Changing a minibinder against a bacterial plasmid stabilization protein

The target, a bacterial plasmid stabilization system protein or one domain of it: MYRIVFHKLVEEDLKKIDKSDVEKIFKTIEKKLMIDPISFGKPLIGELKGCRRLRIGIYRVVYRFDGEKVLVFILKIGFRRNSEVYMEAAKRINLPKVMC

The starting binder, 73 residues long: SEERELRYGNTFPLVMMEVYRVADRLGISSKVAKEIADAVARVYKRAREAGDSPEEVARKLRRAARRLLRENQ

Predicted structure:
């Protein structure tokens, strides 16, 4: 089972999301990404190469994982609309690695 | 510092995710779970404003979450 680590800006992402949808998103992260981050998300390309995205209704979770450390790093949670979630996630991949 | 801010930012979503997980396991309704999450968010805000260390913030959040979940079981 993978440990989840959130990028520091995910707190701000969650403020923009309806609370009942936040609950759904967290439950889906637990059921899917903590168990099998490879199978449930799809790989991304370009600036986000090495990251994956999980689709949850109108939301996207952009993440990467480390199979050796058994760690999933959640980079961004946002809306699918007009690729904004991916553009913002790309800005976050150059920040220092989060260590919990 | 940046590392300190990363630890704060990681703690809050983890505790919120735990609240929803435990509430579901205990049969607490989604409405009440959301109220608990809001109360935990207020504890987080106060602890950050007080200048608490990331470790103390984490302890306060987990303590509040556990108490509120038990009270609403």

The site combined strand and helix. Target I4, V5 and F6 lay on a strand, and F6 formed a hydrophobic patch with the helical residues L14 and F26. Around it stood the target's charged E11, K19, E23, K27 and E30. The binder's first helix covered the patch with P13, L14, M16, M17 and Y20, while its R21 and D24 made salt bridges with target E30 and K27. Its second helix reached target E11, K19, S20 and E23.

All structures and binding effects described here were computed, and none was measured. Each variant carried one change and was compared with the template, meaning the best design up to that point.

1. F12L was predicted to be harmful. Binder F12, on the first helix, had rested against target E11, and with leucine there the binder found no reliable placement. A flat ring can cover the methylene groups of a glutamate more broadly than leucine can, which may have mattered, but the new contacts could not be read. The template kept F12.

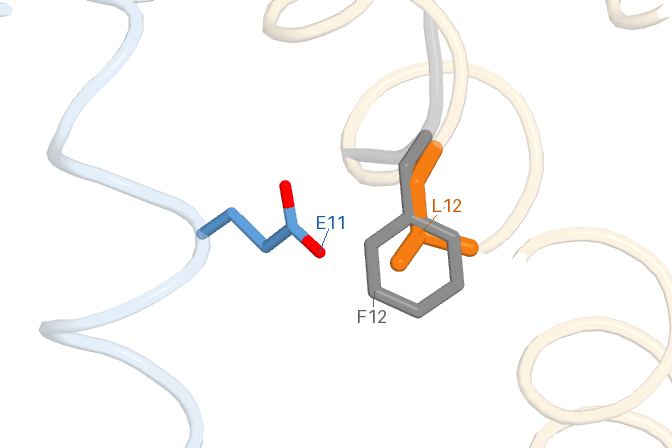
F12L beside target E11, with the variant laid onto the earlier pose, the old side chain in gray, the new one in orange and target residues in blue. The close-ups each come from a single predicted structure, whose polar contacts are dashed; the text counts only contacts that most of the models share.

2. With L14D, the modelled interaction became much weaker. Binder L14, also on the first helix, had packed against target F6, and the variant could not be positioned with confidence. Aspartate is short and charged, so the likely cost was that of stripping water from a carboxylate next to an aromatic ring that offered nothing in return. Leucine stayed.

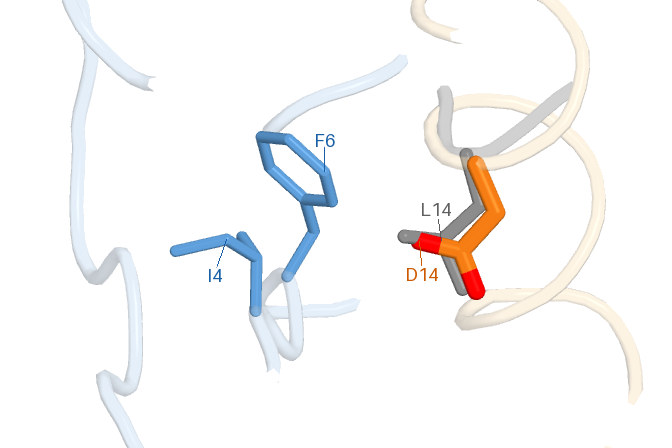
L14D near target I4 and F6, with the variant laid onto the earlier pose.

3. K34E weakened the modelled interaction. Binder K34, on the second helix, had lain against target K19 and S20. Glutamate might seem a natural partner for that lysine, yet the variant gave no dependable complex. Target E23 was also close by, so an acid may have met as much repulsion as attraction. The change was dropped.

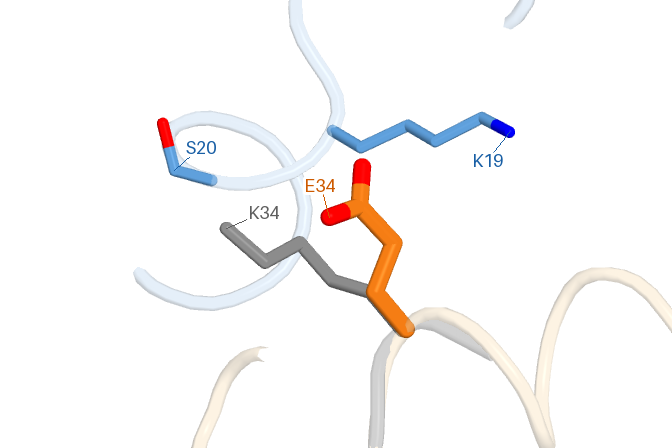
K34E near target K19 and S20, with the variant superposed on the earlier pose.

4. P13I was predicted to be very helpful. The proline in the binder's first helix had touched only target F6 and L14, whereas isoleucine kept both and added V10, E11 and F26. The branched hydrocarbon appeared to fill the space between the target's strand and helices, and restoring a backbone NH may also have steadied the binder's helix. Elsewhere, binder E2 gained a salt bridge with target K8 and binder L6 reached target H7 and P96, while binder M17 lost target I4. This variant became the template.

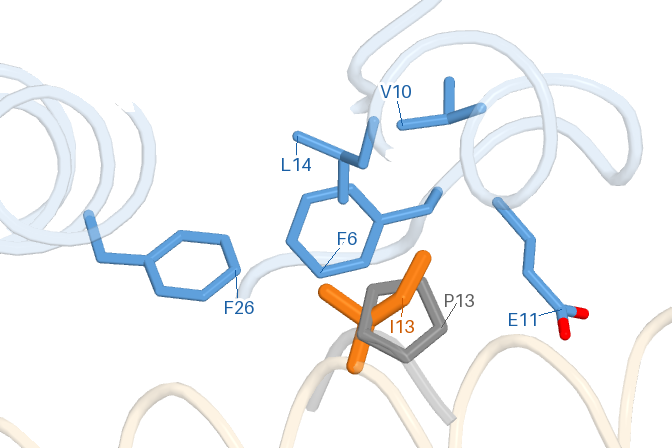
P13I among target F6, V10, E11, L14 and F26.

5. G9L made the modelled interaction far weaker. Binder G9, one helical turn before I13, had only grazed target E11, and the leucine variant had no convincing bound arrangement. A glycine with few contacts can look like spare room, but it may instead mark where a helix passes too close to its partner for a large side chain. That seemed plausible here, and glycine was retained.

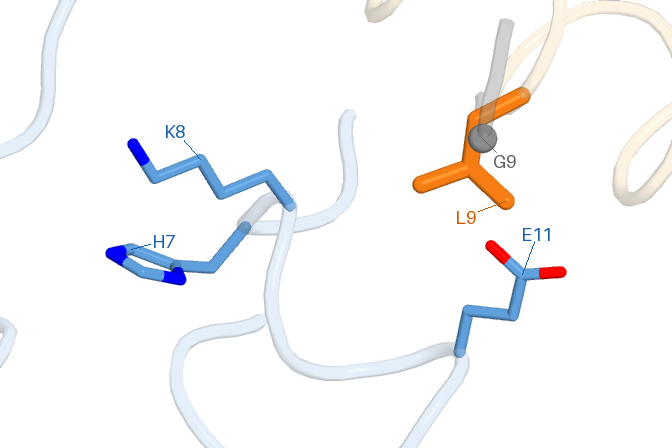
G9L near target H7, K8 and E11.

6. The prediction for E3S was that it did harm. Binder E3, at the start of the first helix, had brushed target K97 and V98. Serine made no lasting contact with the target, and binder L6 lost its hold on target P96. The longer, acidic side chain may have supplied a loose attraction to K97, although such faint contacts explained the result only partly. E3 remained.

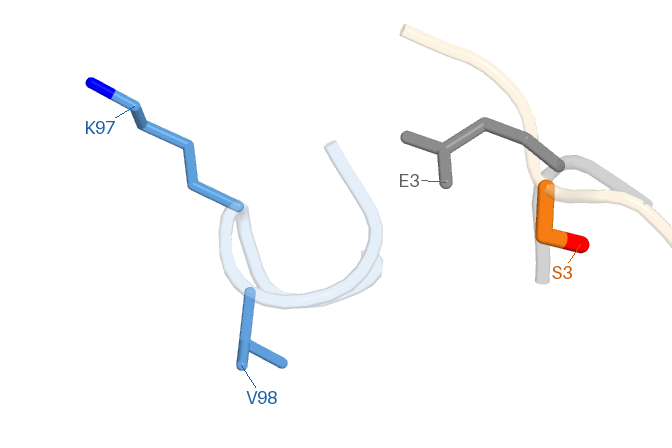
E3S beside target K97 and V98.

7. D38E was predicted to be harmless, with no clear gain either. Binder D38, on the second helix, had packed against target K19 and formed a salt bridge with it. Glutamate, one methylene longer, scarcely reached that lysine, and the contact between binder L6 and target P96 again disappeared. Apparently neither was essential, perhaps because the retained negative charge sufficed at the edge of the site. The template was left as it was.

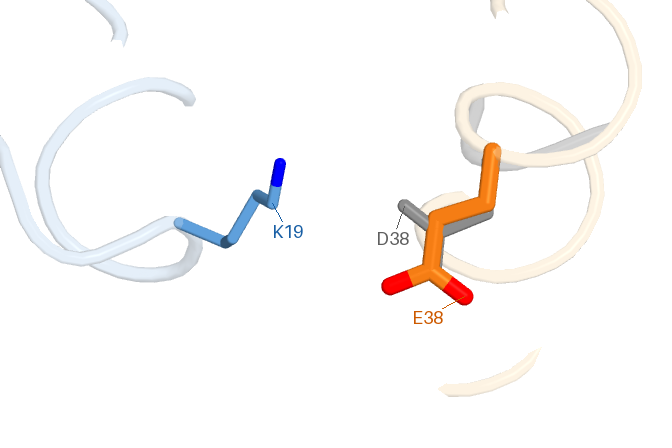
D38E beside target K19.

8. The modelled interaction got weaker with Y44L. Binder Y44, on the second helix, had hydrogen-bonded to target E11 in the starting design but only skimmed it in this template, and leucine did the same. Binder R48 gained a salt bridge with target E11 and binder K34 touched target S20, while binder L6 lost target H7. These mixed shifts did not account for the decline, and tyrosine was kept.

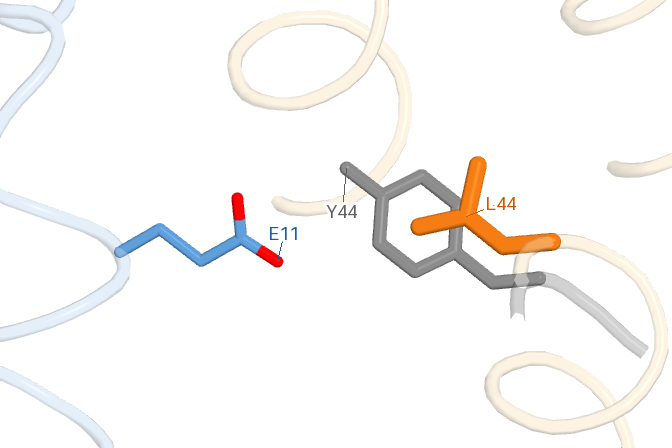
Y44L beside target E11.

9. R21Q was predicted to be very harmful. Binder R21, farther along the first helix, had both packed against target E30 and paired with its charge. The shorter, neutral glutamine made only a glancing contact there, and binder L6 again left target P96. Since that second loss had been tolerated in variant 7, the missing salt bridge was the more likely cause. Arginine stayed in place.

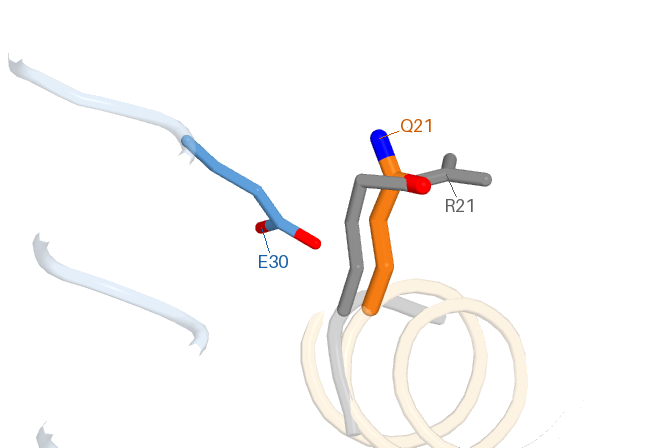
R21Q beside target E30.

10. I13G weakened the modelled interaction greatly. Where binder I13 had nestled among target F6, V10, E11, L14 and F26, glycine was only marginally near target L14, V22 and F26. The binder shifted on the target, its L6 losing target H7 and P96 and its N10 no longer packing on target F6. Removing the side chain probably took away an anchor that set the position of the whole helix. The template retained I13.

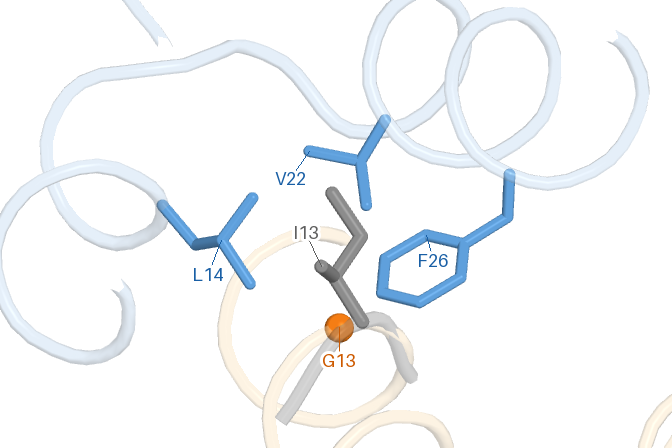
I13G near target L14, V22 and F26, with the old binder laid onto the new pose.

11. I13A was predicted to do great harm. The same set of isoleucine contacts was at stake, and this time no trustworthy placement emerged. Alanine favors a helix much more than glycine does, so helix stability alone seemed an unlikely reason for isoleucine's advantage. Taken together, proline, glycine and alanine suggested that binder position 13 needed enough hydrophobic bulk to reach across the patch. Alanine was not adopted.

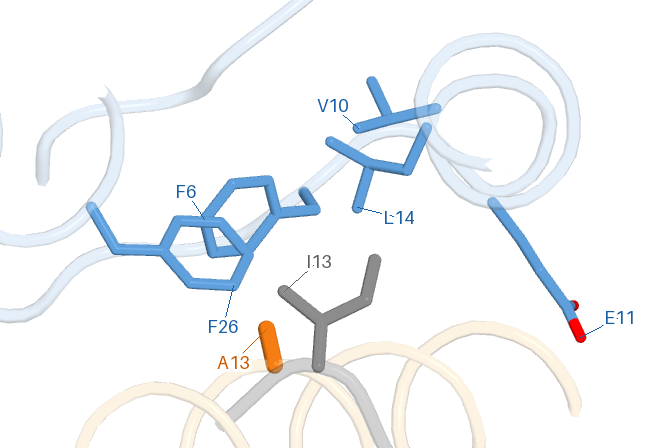
I13A among target F6, V10, E11, L14 and F26.

12. With R21E, the modelled interaction grew weaker. The binder's salt bridge to target E30 was replaced by two negative charges close together. Both replacements for R21 thus pointed to a preference for a positive partner there. Reversing the charge nevertheless cost less than neutralizing it with glutamine, an order that the contacts did not explain. R21 was kept.

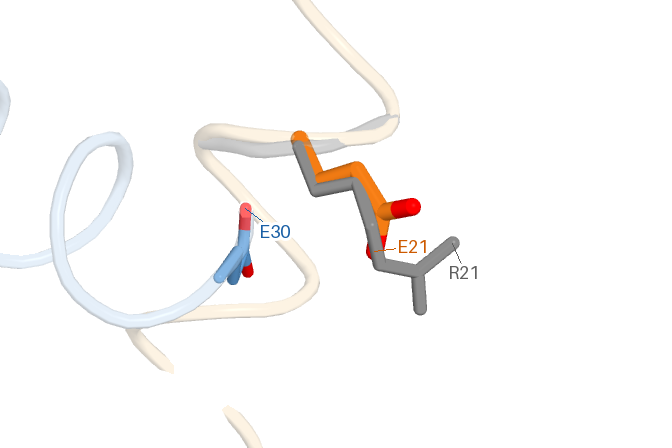
R21E beside target E30.

13. K34H made the modelled interaction much stronger. In this template binder K34 had packed only on target K19, whereas histidine lay against both K19 and E23. A compact, largely neutral ring could plausibly sit between those opposite charges without repelling either, which neither lysine nor the glutamate of variant 3 could do. The histidine variant took over as the template.

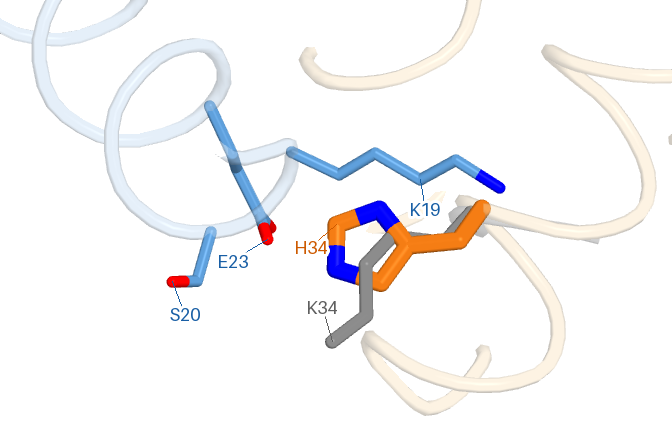
K34H near target K19, S20 and E23.

14. L6M was predicted to be highly harmful. Binder L6, early in the first helix, was by now packing against target K8 and M99, and with methionine the complex could not be modelled reliably. Both residues are hydrophobic and similar in size, but methionine is unbranched and more flexible. Leucine's shape may therefore have mattered, though there were no new contacts to confirm it. The template kept L6.

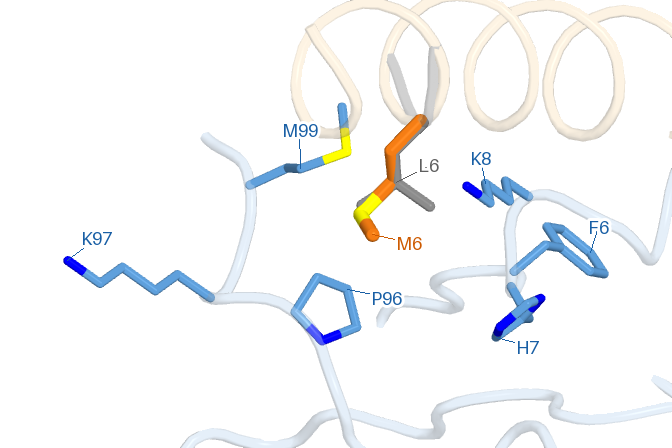
L6M near target F6, H7, K8, P96, K97 and M99, with the variant laid onto the earlier pose.

15. M16W was predicted to be helpful. Binder M16, one turn beyond I13, had touched only target F26. Tryptophan kept that contact and extended to target L14 and V22, so its broad ring system seemed to cover hydrophobic surface that methionine had left unused. This variant became the new template, carrying I13 and H34 with it.

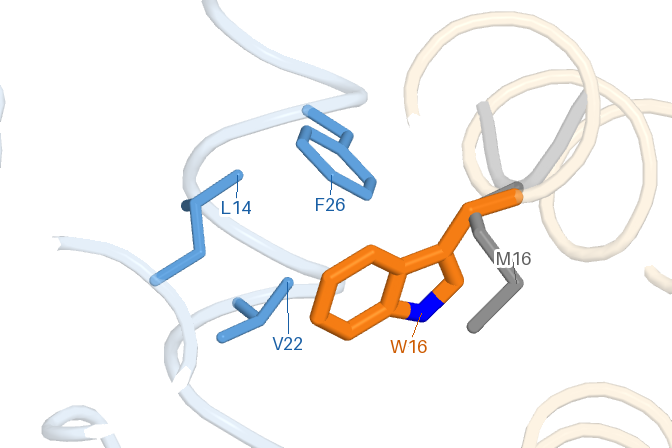
M16W against target L14, V22 and F26.

16. H34R left the modelled interaction weaker. Binder H34 had packed on target K19 and E23, while arginine kept the K19 contact and formed a salt bridge with E23. Binder E2 also lost target P96. The new ion pair evidently did not pay for the change, perhaps because it put a positive charge back beside K19 and gave up the ring's packing on E23. Histidine was retained.

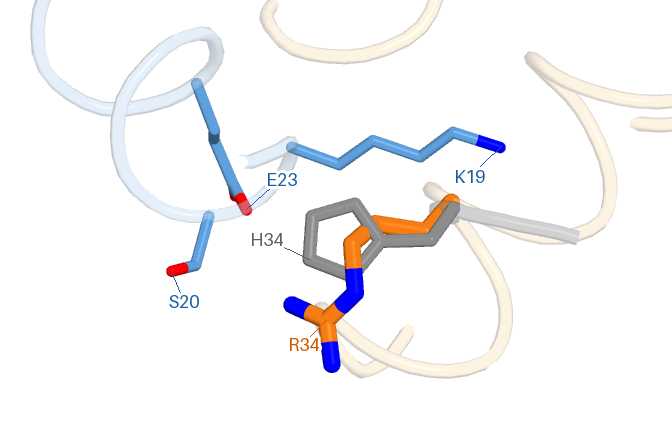
H34R near target K19, S20 and E23.

17. For N10Y, the predicted harm was large. Binder N10, on the first helix, had packed against target V5 and F6 and hydrogen-bonded to the backbone of F6. The tyrosine variant had no well-defined position on the target. A small amide suits the exposed backbone of a strand, and a bulky ring probably both lost that bond and crowded the approach. N10 stayed.

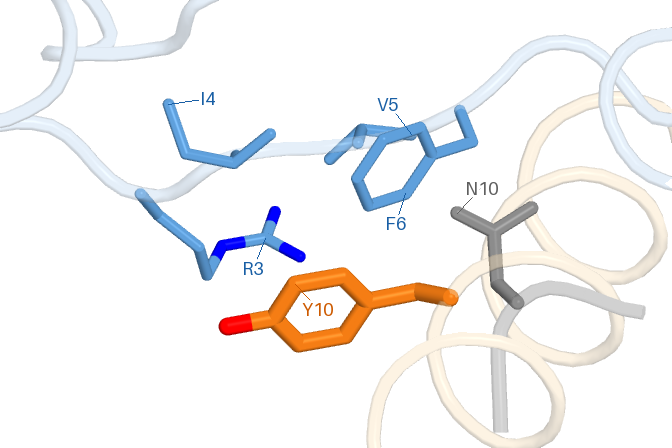
N10Y beside target R3, I4, V5 and F6.

18. Y44H left the modelled interaction about as strong as before. Histidine, like the binder's tyrosine, made only a fleeting contact with target E11. Binder E2 lost target P96 without evident cost, so that loss was also a doubtful explanation for variant 16. Since histidine was tolerated where leucine had not been, a polar ring may have suited this position, although the two were tried on different templates. Y44 was kept.

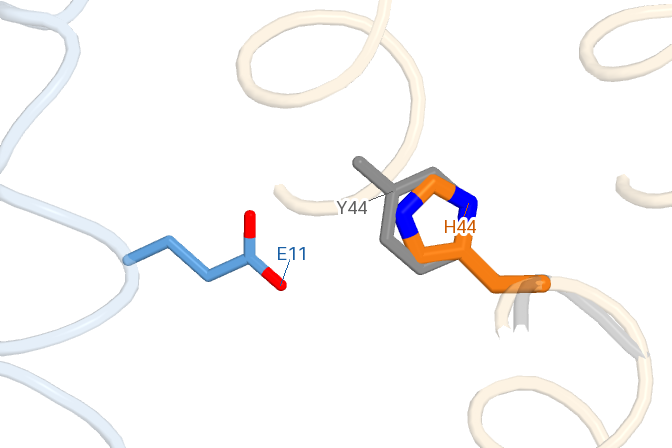
Y44H beside target E11.

The best design overall was variant 15, which combined P13I, K34H and M16W. Its interface was modelled with confidence, and its predicted binding was far stronger than that of the starting binder.

Its sequence: SEERELRYGNTFILVWMEVYRVADRLGISSKVAHEIADAVARVYKRAREAGDSPEEVARKLRRAARRLLRENQ

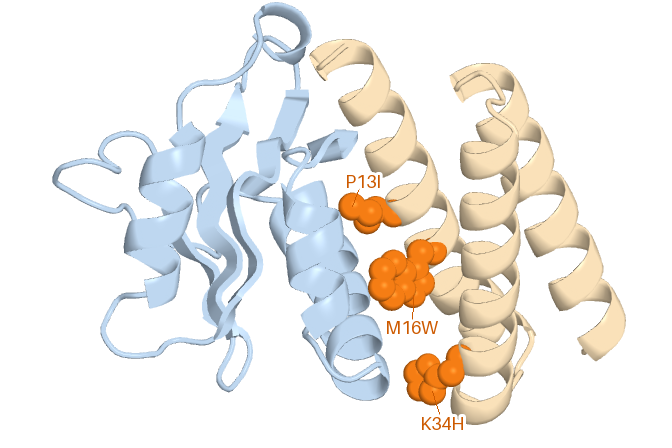
The whole final complex, with the target in pale blue, the binder in pale orange and the side chains that differ from the start as orange spheres.

The predictions favored, above all, a well-filled hydrophobic patch. That meant a bulky, branched hydrocarbon at binder position 13, reaching target F6, V10, L14 and F26, and a large aromatic at binder 16, spanning target L14, V22 and F26. Leucine at binder 6 and 14 and phenylalanine at binder 12 each fared better than the one alternative tried. Binder M17 and Y20 completed the cover but were never varied.

Around the patch, the predictions favored glycine at binder 9, a small amide at binder 10 for the backbone of target F6, arginine at binder 21 opposite target E30, and histidine at binder 34 between target K19 and E23. Glutamate was preferred to serine at binder 3, while either acid served at binder 38, and tyrosine or histidine at binder 44. They argued against shrinking binder residue 13, placing an acid against target F6, putting large side chains at binder 9 or 10, and removing the positive charge that faced target E30. They also disfavored a full charge of either sign at binder 34, even one that made a new salt bridge.